Mutations at an antibody interface with a bacterial antitoxin-family domain

The target is a bacterial protein annotated as an antitoxin Xre/MbcA/ParS-like toxin-binding domain-containing protein. The binder is an antibody Fv, a heavy-chain and a light-chain variable domain. All structures, contacts and binding effects described here are computed, and none has been measured.

Target sequence: MVSTAKKIDLFANIPQSDFLGFSKNGEIRSKKVIEFLELNKNDVSVATGVPVSSIRYDKDRISKELKERIQEIANICQLVAQFFKGDAHKTAQWFWLPNPACGEISPRDLIRFGRYKKLLKMVHRSLQGELP

Starting binder, heavy then light chain: VH: EVQLQQSGAELVKPGASVKLSCTASGFTHTYYLMHWVKQRPEQGLEWIGRIILGNGETKYDPKFQGKATITADTSSNSAYLQLSSLTSEDTAVYYCSRGWGSSLLEYWGQGTLVTVSA VL: DIQMTQSPSSLSASLGGKVTITCKASQDIDSYLAWYQHKPGKGPRLLIHYADRLEPGIPSRFSGSGSGRDYSFSISNLEPEDIATYYCLQLKGPRTFGGGTKLEIK

Predicted complex (target, then binder):
């Protein structure tokens, strides 16, 4: 059933659970996100806008900018996982396969091309049942 | 690293069929696209189609529907291009190509020459 | 089906010079476009993806630009190794290549 009007805060679609194990003690595990999507450093640089030479995941010195961009990407992954009721395999498959909403490329490619904000909007609309 | 090894050159007669192979090594994921591309002498590159190794779905350029059949064997990390009812127009070098888990044509095989000769 | 019109079909230029190749798509392809270098006896080499992003290891004298339907590819400071045929490829739909541009250096 379609609701009458949607008063949805764009950021209210933050996932309710850590379905993919991206957090520990309230802290994002940035490398786990990168590993889930199998992004190399060049991919991460393009996706986040952070220079390749500035990309570090494993120290208490990961830049705030990089961490925030990775958190935004992680949120997309968790929203898709929420749609698949926590099924990590179906979630991964969705990111790797071409999607008609993305043209003849995959959602993972949209991330690698620096278009993850476009992907977030598409995921948000799909979860609300507005897209086919 | 990722390598694409293609089968050897083929000399075939008109009307026959041929099946070319492309085996990938050095990749870590089963869900990727394998593309096939045709290059005739003095002609440009023509995209034939692609297969998704994880689920076997194919897509073809309309010019090659009925001519080309793309298949895959996930267990051997291989994709195949079958060309049927061969004519002289099918004489070409055929390339396989894939991305690192992407839709891009980043890595290319060495090419397989098919010669169709009466 | 998205058609790619690539110009010119051939091009001759001097060492150290600059050349520009264009591709026009039959519809908006949202920068889903790549440029390839193809030399005889070898598989094509990806130079640029997403219209303007150089692949790792590609010299900065190669560049791409454009959006919508109109895209350009340039090589500056031409070197003998740049002798090749160049192709654009759209990624928005089922792949289609441009007709190619043969580059010769006189």
């Amino acid at each position: 059933m379609v609701s009458t009007a949607k008063k949805i805060d764009l950021f209210a679609n933050i996932p309710q659970s850590d379905f993919l194990g991206f957090s520990k003690n309230g802290e994002i595990r940035s490398k786990k996100v990168i590993e889930f999507l199998e992004l190399n450093k060049n991919d991460v640089s393009v996706a986040t806008g952070v220079p390749v030479s500035s990309i570090r995941y494993d120290k208490d010195r990961i830049s705030k900018e990089l961490k925030e961009r990775i958190q935004e990407i992680a949120n997309i992954c968790q929203l898709v996982a929420q749609f698949f009721k926590g099924d990590a395999h179906k979630t991964a498959q969705w990111f790797w396969l071409p999607n008609p909403a993305c043209g003849e490329i995959s959602p993972r490619d949209l991330i690698r091309f620096g278009r993850y904000k476009k992907l977030l909007k598409m995921v948000h609309r799909s979860l609300q049942g507005e897209l086919p | 690293e990722v390598q694409l090894q293609q089968s050897g050159a083929e000399l075939v007669k008109p009307g026959a069929s041929v099946k070319l192979s492309c085996t990938a090594s050095g990749f870590t994921h089963t869900y990727y696209l394998m593309h096939w591309v045709k290059q005739r002498p003095e002609q440009g590159l023509e995209w034939i189609g692609r297969i998704i190794l994880g689920n076997g779905e194919t897509k073809y350029d309309p010019k090659f529907q009925g001519k080309a059949t793309i298949t895959a064997d996930t267990s051997s990390n291989s994709a195949y291009l079958q060309l049927s009812s061969l004519t002289s127009e099918d004489t070409a070098v055929y390339y396989c190509s894939r991305g690192w888990g992407s839709s891009l044509l980043e890595y290319w095989g060495q090419g397989t020459l098919v010669t169709v000769s009466a | 089906d998205i058609q790619m019109t690539q110009s010119p079909s051939s091009l001759s230029a001097s060492l150290g010079g600059k050349v520009t190749i264009t591709c026009k798509a039959s519809q908006d392809i949202d920068s889903y476009l790549a440029w390839y270098q193809h030399k005889p006896g070898k598989g094509p080499r990806l130079l640029i993806h997403y219209a303007d992003r150089l692949e790792p290891g590609i010299p900065s004298r190669f560049s791409g630009s454009g959006s919508g339907r109109d895209y350009s590819f340039s090589i500056s400071n031409l070197e003998p190794e740049d002798i090749a045929t160049y192709y654009c490829l759209q990624l928005k739909g089922p792949r289609t290549f441009g007709g190619g541009t043969k580059l010769e250096i006189k």

Residues are numbered sequentially along each chain shown. The prefixes H: and L: mark the binder's heavy and light chains; residues without a prefix belong to the target.

The site combines helices and loops. It offers nonpolar and aromatic surface at Trp96, Leu97, Pro98, Ile105 and Phe113, acidic groups at Glu38, Glu104 and Asp109, and basic ones at Arg108, Arg112, Arg115 and Lys118. In the starting model, the heavy chain covers the Trp96 to Pro98 stretch and pairs H:Arg50 and H:Lys59 with Glu104. The light chain surrounds Phe113 and sets L:Asp30 against Arg115 and Lys118. This is the first working design, and each candidate below is compared with the working design of its moment.

1. What happens with H:H29S/L:K92Q? H:His29, in CDR-H1, packs against Glu38 and Trp96, while L:Lys92, in CDR-L3, makes a backbone-to-backbone hydrogen bond with Glu104. The candidate is a far poorer predicted binder, so the working design stays. The model gives no reliable placement, so no new contacts can be read. Glutamine lacks lysine's positive charge, which may matter near acidic Glu104, but the two mutations cannot be separated.

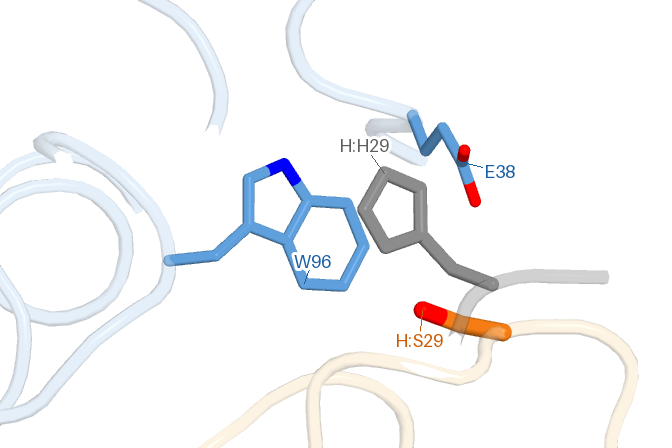
Close-up of H:H29S, with the old side chain gray, the new one orange, and the target's Glu38 and Trp96 blue. The close-ups each come from a single predicted structure, whose polar contacts are dashed; some don't hold up in repeat predictions, and the text doesn't count them.

2. What does a small polar side chain do in H:G101S? H:Gly101, in CDR-H3, has no side chain, and its backbone hydrogen-bonds to Arg108. Predicted affinity is essentially unchanged, and the working design keeps its glycine. The serine only grazes Trp96, Arg108, Asp109 and Arg112, and the backbone bond is no longer seen. Those light touches may make up for it.

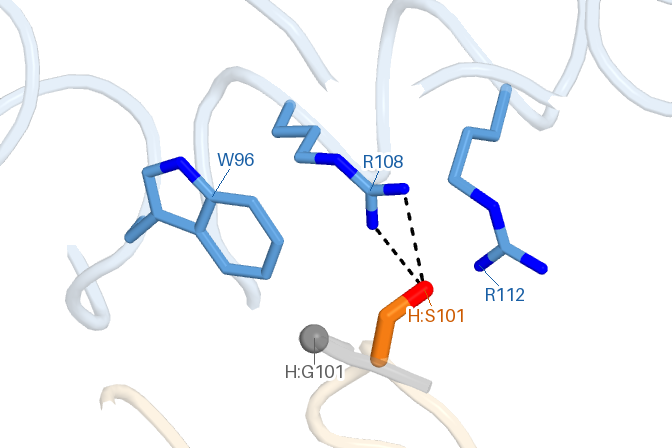
Close-up of H:G101S with the target's Trp96, Arg108 and Arg112.

3. How does the site respond to H:L33F/L:P94R? H:Leu33, in CDR-H1, packs on Pro98; L:Pro94, in CDR-L3, makes only slight contact with Glu104. The pair is predicted to destabilize the complex severely, and it is dropped. The binder's position becomes uncertain, leaving no contacts to compare. Both new side chains are larger than the old ones, so crowding is a plausible cause, at either position or both.

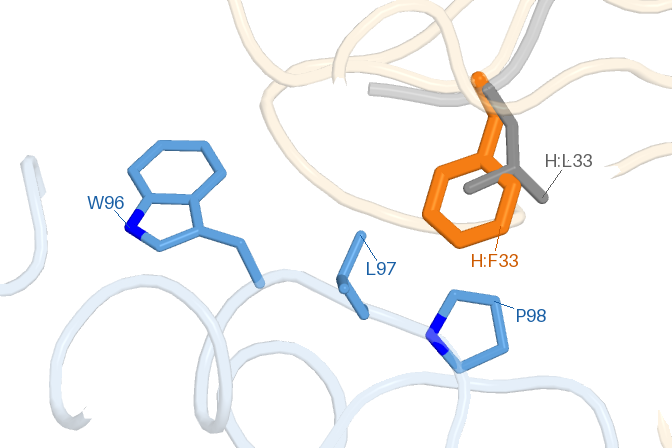
Close-up of H:L33F, laid onto the earlier design's pose, with the target's Trp96, Leu97 and Pro98.

4. Can one aromatic ring replace another in L:Y32W/L:P56G? L:Tyr32, in CDR-L1, packs on Ile105, Leu110 and Phe113, while L:Pro56, in CDR-L2, lightly touches Asn42. The candidate binds about as well by prediction, and the working design is unchanged. L:Trp32 packs on the same three residues, and L:Gly56 has no lasting contact. Tryptophan probably works as a stand-in because it too is large and aromatic.

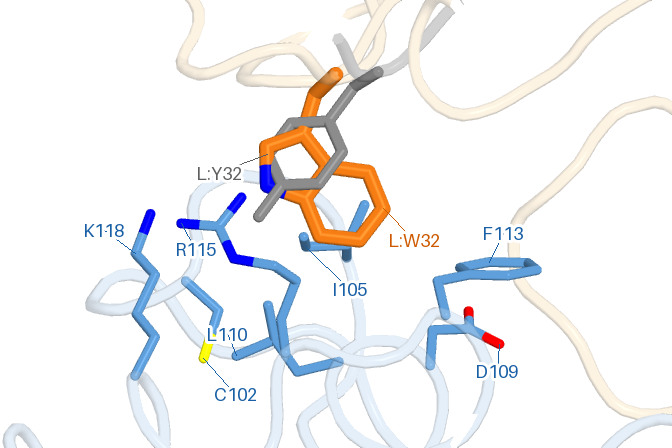
Close-up of L:Y32W with the target's Cys102, Ile105, Asp109, Leu110, Phe113, Arg115 and Lys118.

5. What follows from H:W100K, a single change of a large aromatic residue to a charged one? H:Trp100, in CDR-H3, only brushes Glu38 and Arg108. The mutation is predicted to improve binding, and it enters the working design. Yet H:Lys100 holds no lasting contact, and H:Tyr31 no longer packs on Trp96. The contacts therefore do not explain the gain; they show only that the tryptophan had little to give up.

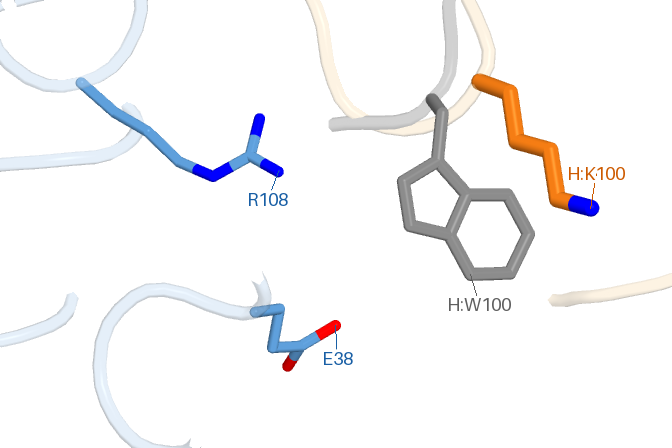
Close-up of H:W100K with the target's Glu38 and Arg108.

6. What do the smaller ring and the shorter basic chain of L:Y32H/L:R95K do? L:Tyr32 packs on Ile105, Leu110 and Phe113 and now also hydrogen-bonds to Lys118. L:Arg95, in CDR-L3, packs on Glu104 and hydrogen-bonds to its backbone. The result is a predicted loss, and both old residues stay. L:His32 keeps only Ile105, L:Lys95 merely skims Glu104, and H:Tyr31 and H:Ile52 lose packing on Leu97 and Pro98 respectively. Histidine is more polar than tyrosine and likely suits this nonpolar patch less well, though the lysine may share the blame.

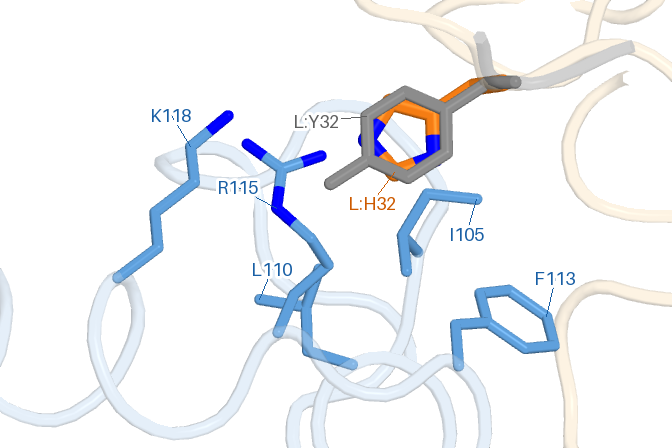
Close-up of L:Y32H with the target's Ile105, Leu110, Phe113, Arg115 and Lys118.

7. How does the heavy chain take H:I52T/H:S103D? H:Ile52, in CDR-H2, packs on Leu97 and Pro98. H:Ser103, in CDR-H3, packs on Ile105 and hydrogen-bonds to Asp109 through both its backbone and its side chain. Predicted affinity is much lower, and the candidate is set aside. The new interface cannot be modelled with confidence. Threonine offers less nonpolar surface to Leu97 and Pro98, which may contribute, but the share of each mutation is unknown.

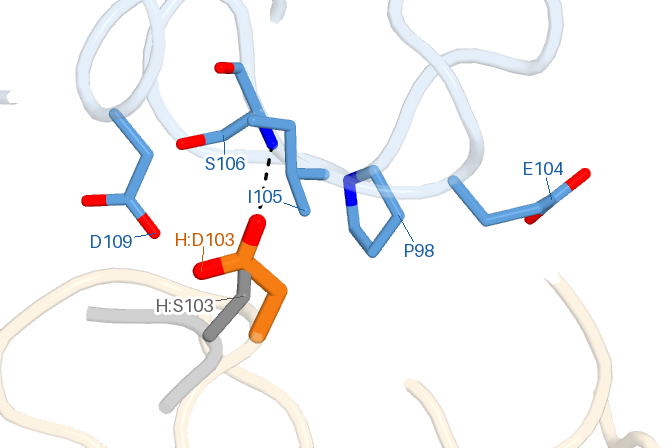
Close-up of H:S103D with the target's Pro98, Glu104, Ile105, Ser106 and Asp109.

8. Is there room for a large aromatic side chain in H:S102Y? H:Ser102, in CDR-H3, lightly touches Arg108, Asp109 and Arg112. This single mutation is predicted to impair binding badly, so the serine remains. No trustworthy arrangement emerges for the tyrosine. Its size is the likely problem, in a place where serine sits close to the target.

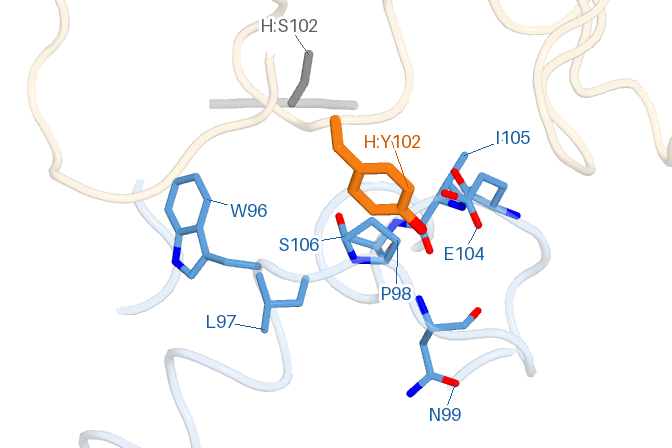
Close-up of H:S102Y, laid onto the earlier design's pose, with the target's Trp96, Leu97, Pro98, Asn99, Glu104, Ile105 and Ser106.

9. What if two arginines near the same acidic residue become phenylalanines, as H:R50F/L:R95F? H:Arg50, in CDR-H2, forms a salt bridge with Glu104; L:Arg95 packs on that residue and hydrogen-bonds to its backbone. A large predicted loss follows, and both arginines are kept. The model cannot settle the complex. Phenylalanine has no charge with which to answer Glu104, a probable reason, although the trial does not show which arginine matters more.

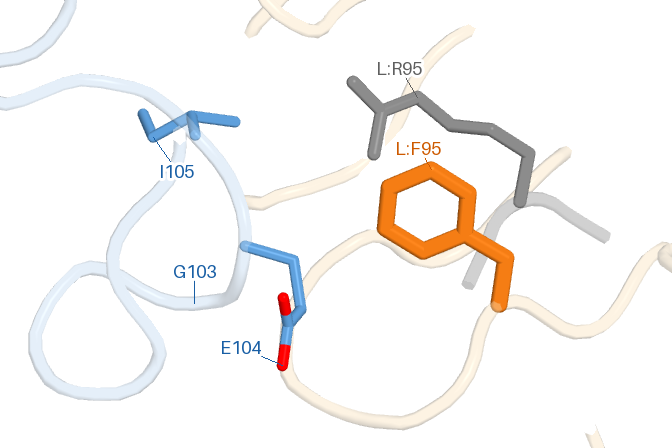
Close-up of L:R95F with the target's Gly103, Glu104 and Ile105.

10. Does H:N55H alter the edge of CDR-H2? H:Asn55 makes only faint contact with Leu97. The candidate is predicted to bind about equally well, and asparagine stays. H:His55 faintly touches Gln93 as well as Leu97. So slight an addition probably carries little weight.

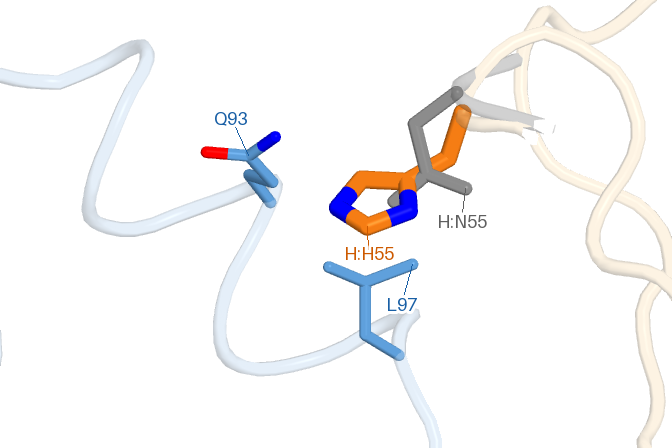
Close-up of H:N55H with the target's Gln93 and Leu97.

11. What is the effect of trimming a nonpolar side chain and adding an acid, in H:L104V/L:P56D? H:Leu104, in CDR-H3, packs on Phe113, and L:Pro56 grazes Asn42. Predicted affinity barely moves, and neither mutation is adopted. The shorter H:Val104 has no lasting contact, whereas L:Asp56 hydrogen-bonds to Asn42. Elsewhere H:Tyr32 gains packing on Trp96, while H:His29 loses it there, L:Tyr32 loses Leu110 and L:His49 loses Phe113. Gains and losses may offset one another.

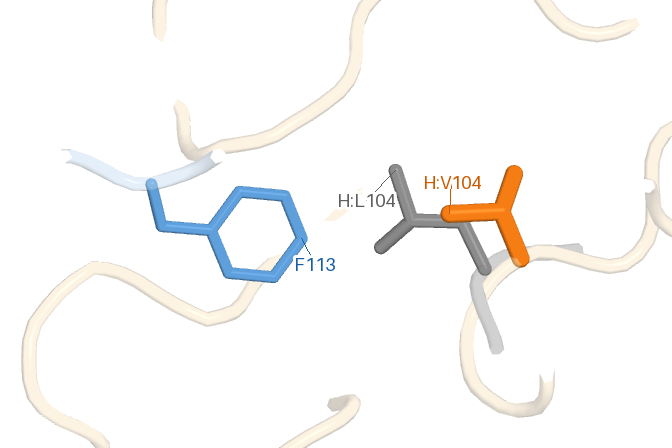
Close-up of H:L104V with the target's Phe113.

12. What does the interface make of H:S103R/L:R53H? H:Ser103 packs on Ile105 and bonds to Asp109 as before. L:Arg53, in CDR-L2, packs on Val46 and hydrogen-bonds to the backbone of Phe113. This is a much poorer predicted binder, and the working design is retained. Again no dependable contacts can be assigned. Arginine, like the aspartate tried earlier at H:103, is larger than serine and charged, so the position may need something small and neutral; each time, however, a second mutation was present.

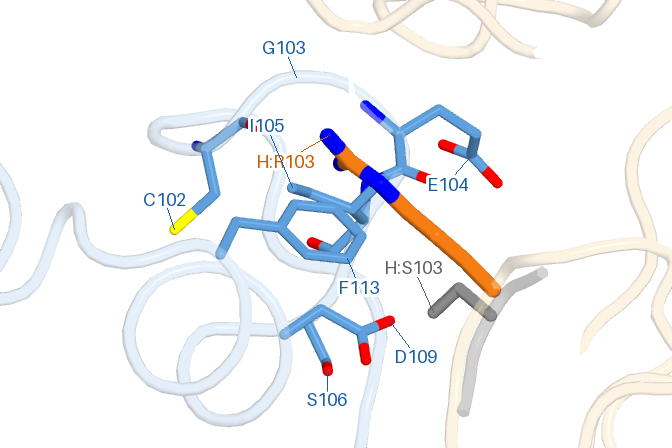
Close-up of H:S103R, laid onto the earlier design's pose, with the target's Cys102, Gly103, Glu104, Ile105, Ser106, Asp109 and Phe113.

13. How do a slight enlargement and a large one combine in H:S102T/L:P56W? H:Ser102 lightly touches Arg108, Asp109 and Arg112, and L:Pro56 touches Asn42. The pair leaves predicted binding roughly level, and the old residues stay. H:Thr102 keeps a faint contact with Asp109, L:Trp56 packs on Asn42, and H:Glu106 gains a salt bridge with Arg112. Threonine is far smaller than tyrosine, which may be why H:102 accepts it.

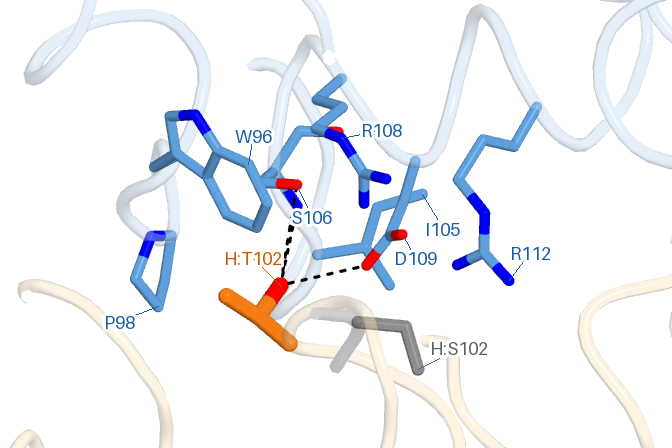
Close-up of H:S102T with the target's Trp96, Pro98, Ile105, Ser106, Arg108, Asp109 and Arg112.

14. What changes with H:T30K/L:Y32L? H:Thr30, in CDR-H1, has no lasting contact. L:Tyr32 packs on Ile105, Leu110 and Phe113 and hydrogen-bonds to Lys118. The candidate is a better predicted binder and becomes the working design. L:Leu32 still packs on Ile105 and Phe113 but gives up Leu110 and the hydrogen bond; H:Lys30 just reaches His89, and H:Tyr31 packs on Trp96 again. Leucine's nonpolar character probably suits this patch, but the gain belongs to the pair.

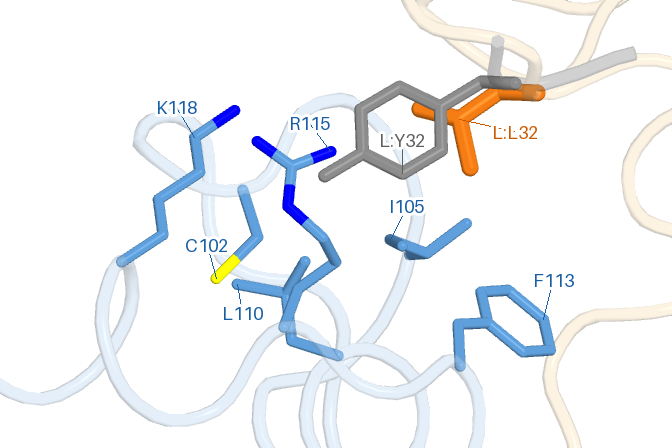
Close-up of L:Y32L with the target's Cys102, Ile105, Leu110, Phe113, Arg115 and Lys118.

15. What becomes of two earlier positions under H:H29Y/L:K92T? H:His29 now hydrogen-bonds to Glu38 and packs on Trp96. L:Lys92 keeps its backbone bond with Glu104, with its like charge close to Lys118. The mutations are predicted to destabilize the complex strongly, and they are rejected. H:Tyr29 finds no lasting contact and L:Thr92 only brushes Gly103. L:Gly93 gains a backbone bond with Gly103, but H:Gly101 loses its bond to Arg108 and L:Arg95 its packing on Glu104. Threonine, like glutamine, lacks lysine's charge, a possible factor that the paired changes leave unproven.

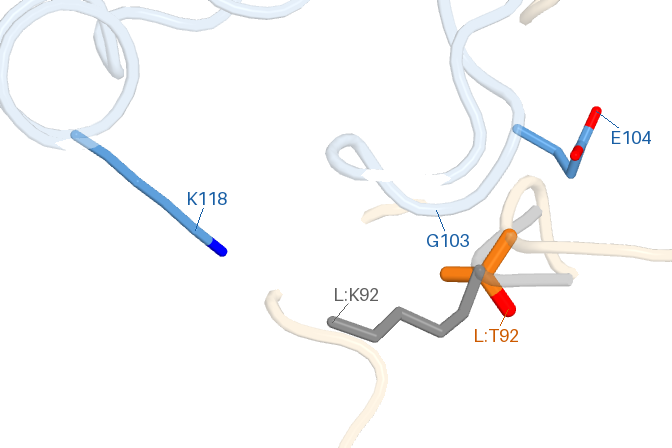
Close-up of L:K92T with the target's Gly103, Glu104 and Lys118.

16. What do H:Y32D/H:G54V do at two positions without lasting contacts? H:Tyr32 lies in CDR-H1 and H:Gly54 in CDR-H2. The pair is predicted to stabilize the complex, and it joins the working design. H:Asp32 still makes no lasting contact, H:Val54 slightly touches Leu97, and H:Ile52 stops packing on Leu97. So little new contact does not account for the gain, nor does it show which mutation matters.

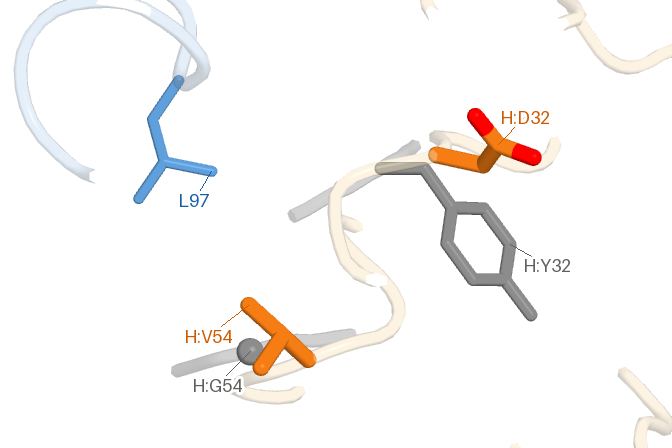
Close-up of H:G54V and H:Y32D with the target's Leu97.

The best design overall is this last one, carrying H:W100K, H:T30K, L:Y32L, H:Y32D and H:G54V. It is predicted to bind far better than the starting design.

Final binder, heavy then light chain: VH: EVQLQQSGAELVKPGASVKLSCTASGFTHKYDLMHWVKQRPEQGLEWIGRIILVNGETKYDPKFQGKATITADTSSNSAYLQLSSLTSEDTAVYYCSRGKGSSLLEYWGQGTLVTVSA VL: DIQMTQSPSSLSASLGGKVTITCKASQDIDSLLAWYQHKPGKGPRLLIHYADRLEPGIPSRFSGSGSGRDYSFSISNLEPEDIATYYCLQLKGPRTFGGGTKLEIK

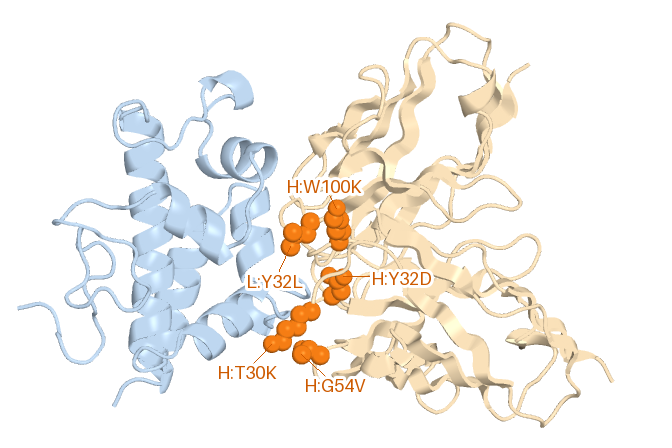
The whole final complex, with the target pale blue, the binder pale orange, and the side chains that differ from the start shown as orange spheres.

What does this target want from a binder? The predictions favor positive charge around Glu104, supplied by H:Arg50 and H:Lys59, with L:Arg95 bonding to its backbone. Replacing H:Arg50 and L:Arg95 together is costly, and so is even a milder change at L:Arg95 when paired with L:Y32H. On the other side, L:Asp30 answers the basic Arg115 and Lys118.

Nonpolar side chains suit the Ile105 and Phe113 patch. At L:32, tryptophan holds level and leucine appears in a gain, while histidine appears in a loss, each beside another mutation. H:Leu33 and H:Ile52 cover Pro98, and changes there come only within large predicted losses. H:Leu104 seems more forgiving.

In CDR-H3, small residues are the safer choice. H:102 does not accept tyrosine, the clearest warning here because that mutation was tried alone, and H:103 is best left as serine. H:His29 and L:Lys92 also deserve caution: both times they were changed, they were changed together, with large predicted losses.

Positions with little contact offer more freedom. H:W100K alone brings a predicted gain, and H:30, H:32 and H:54 take part in others, though the contacts do not say why.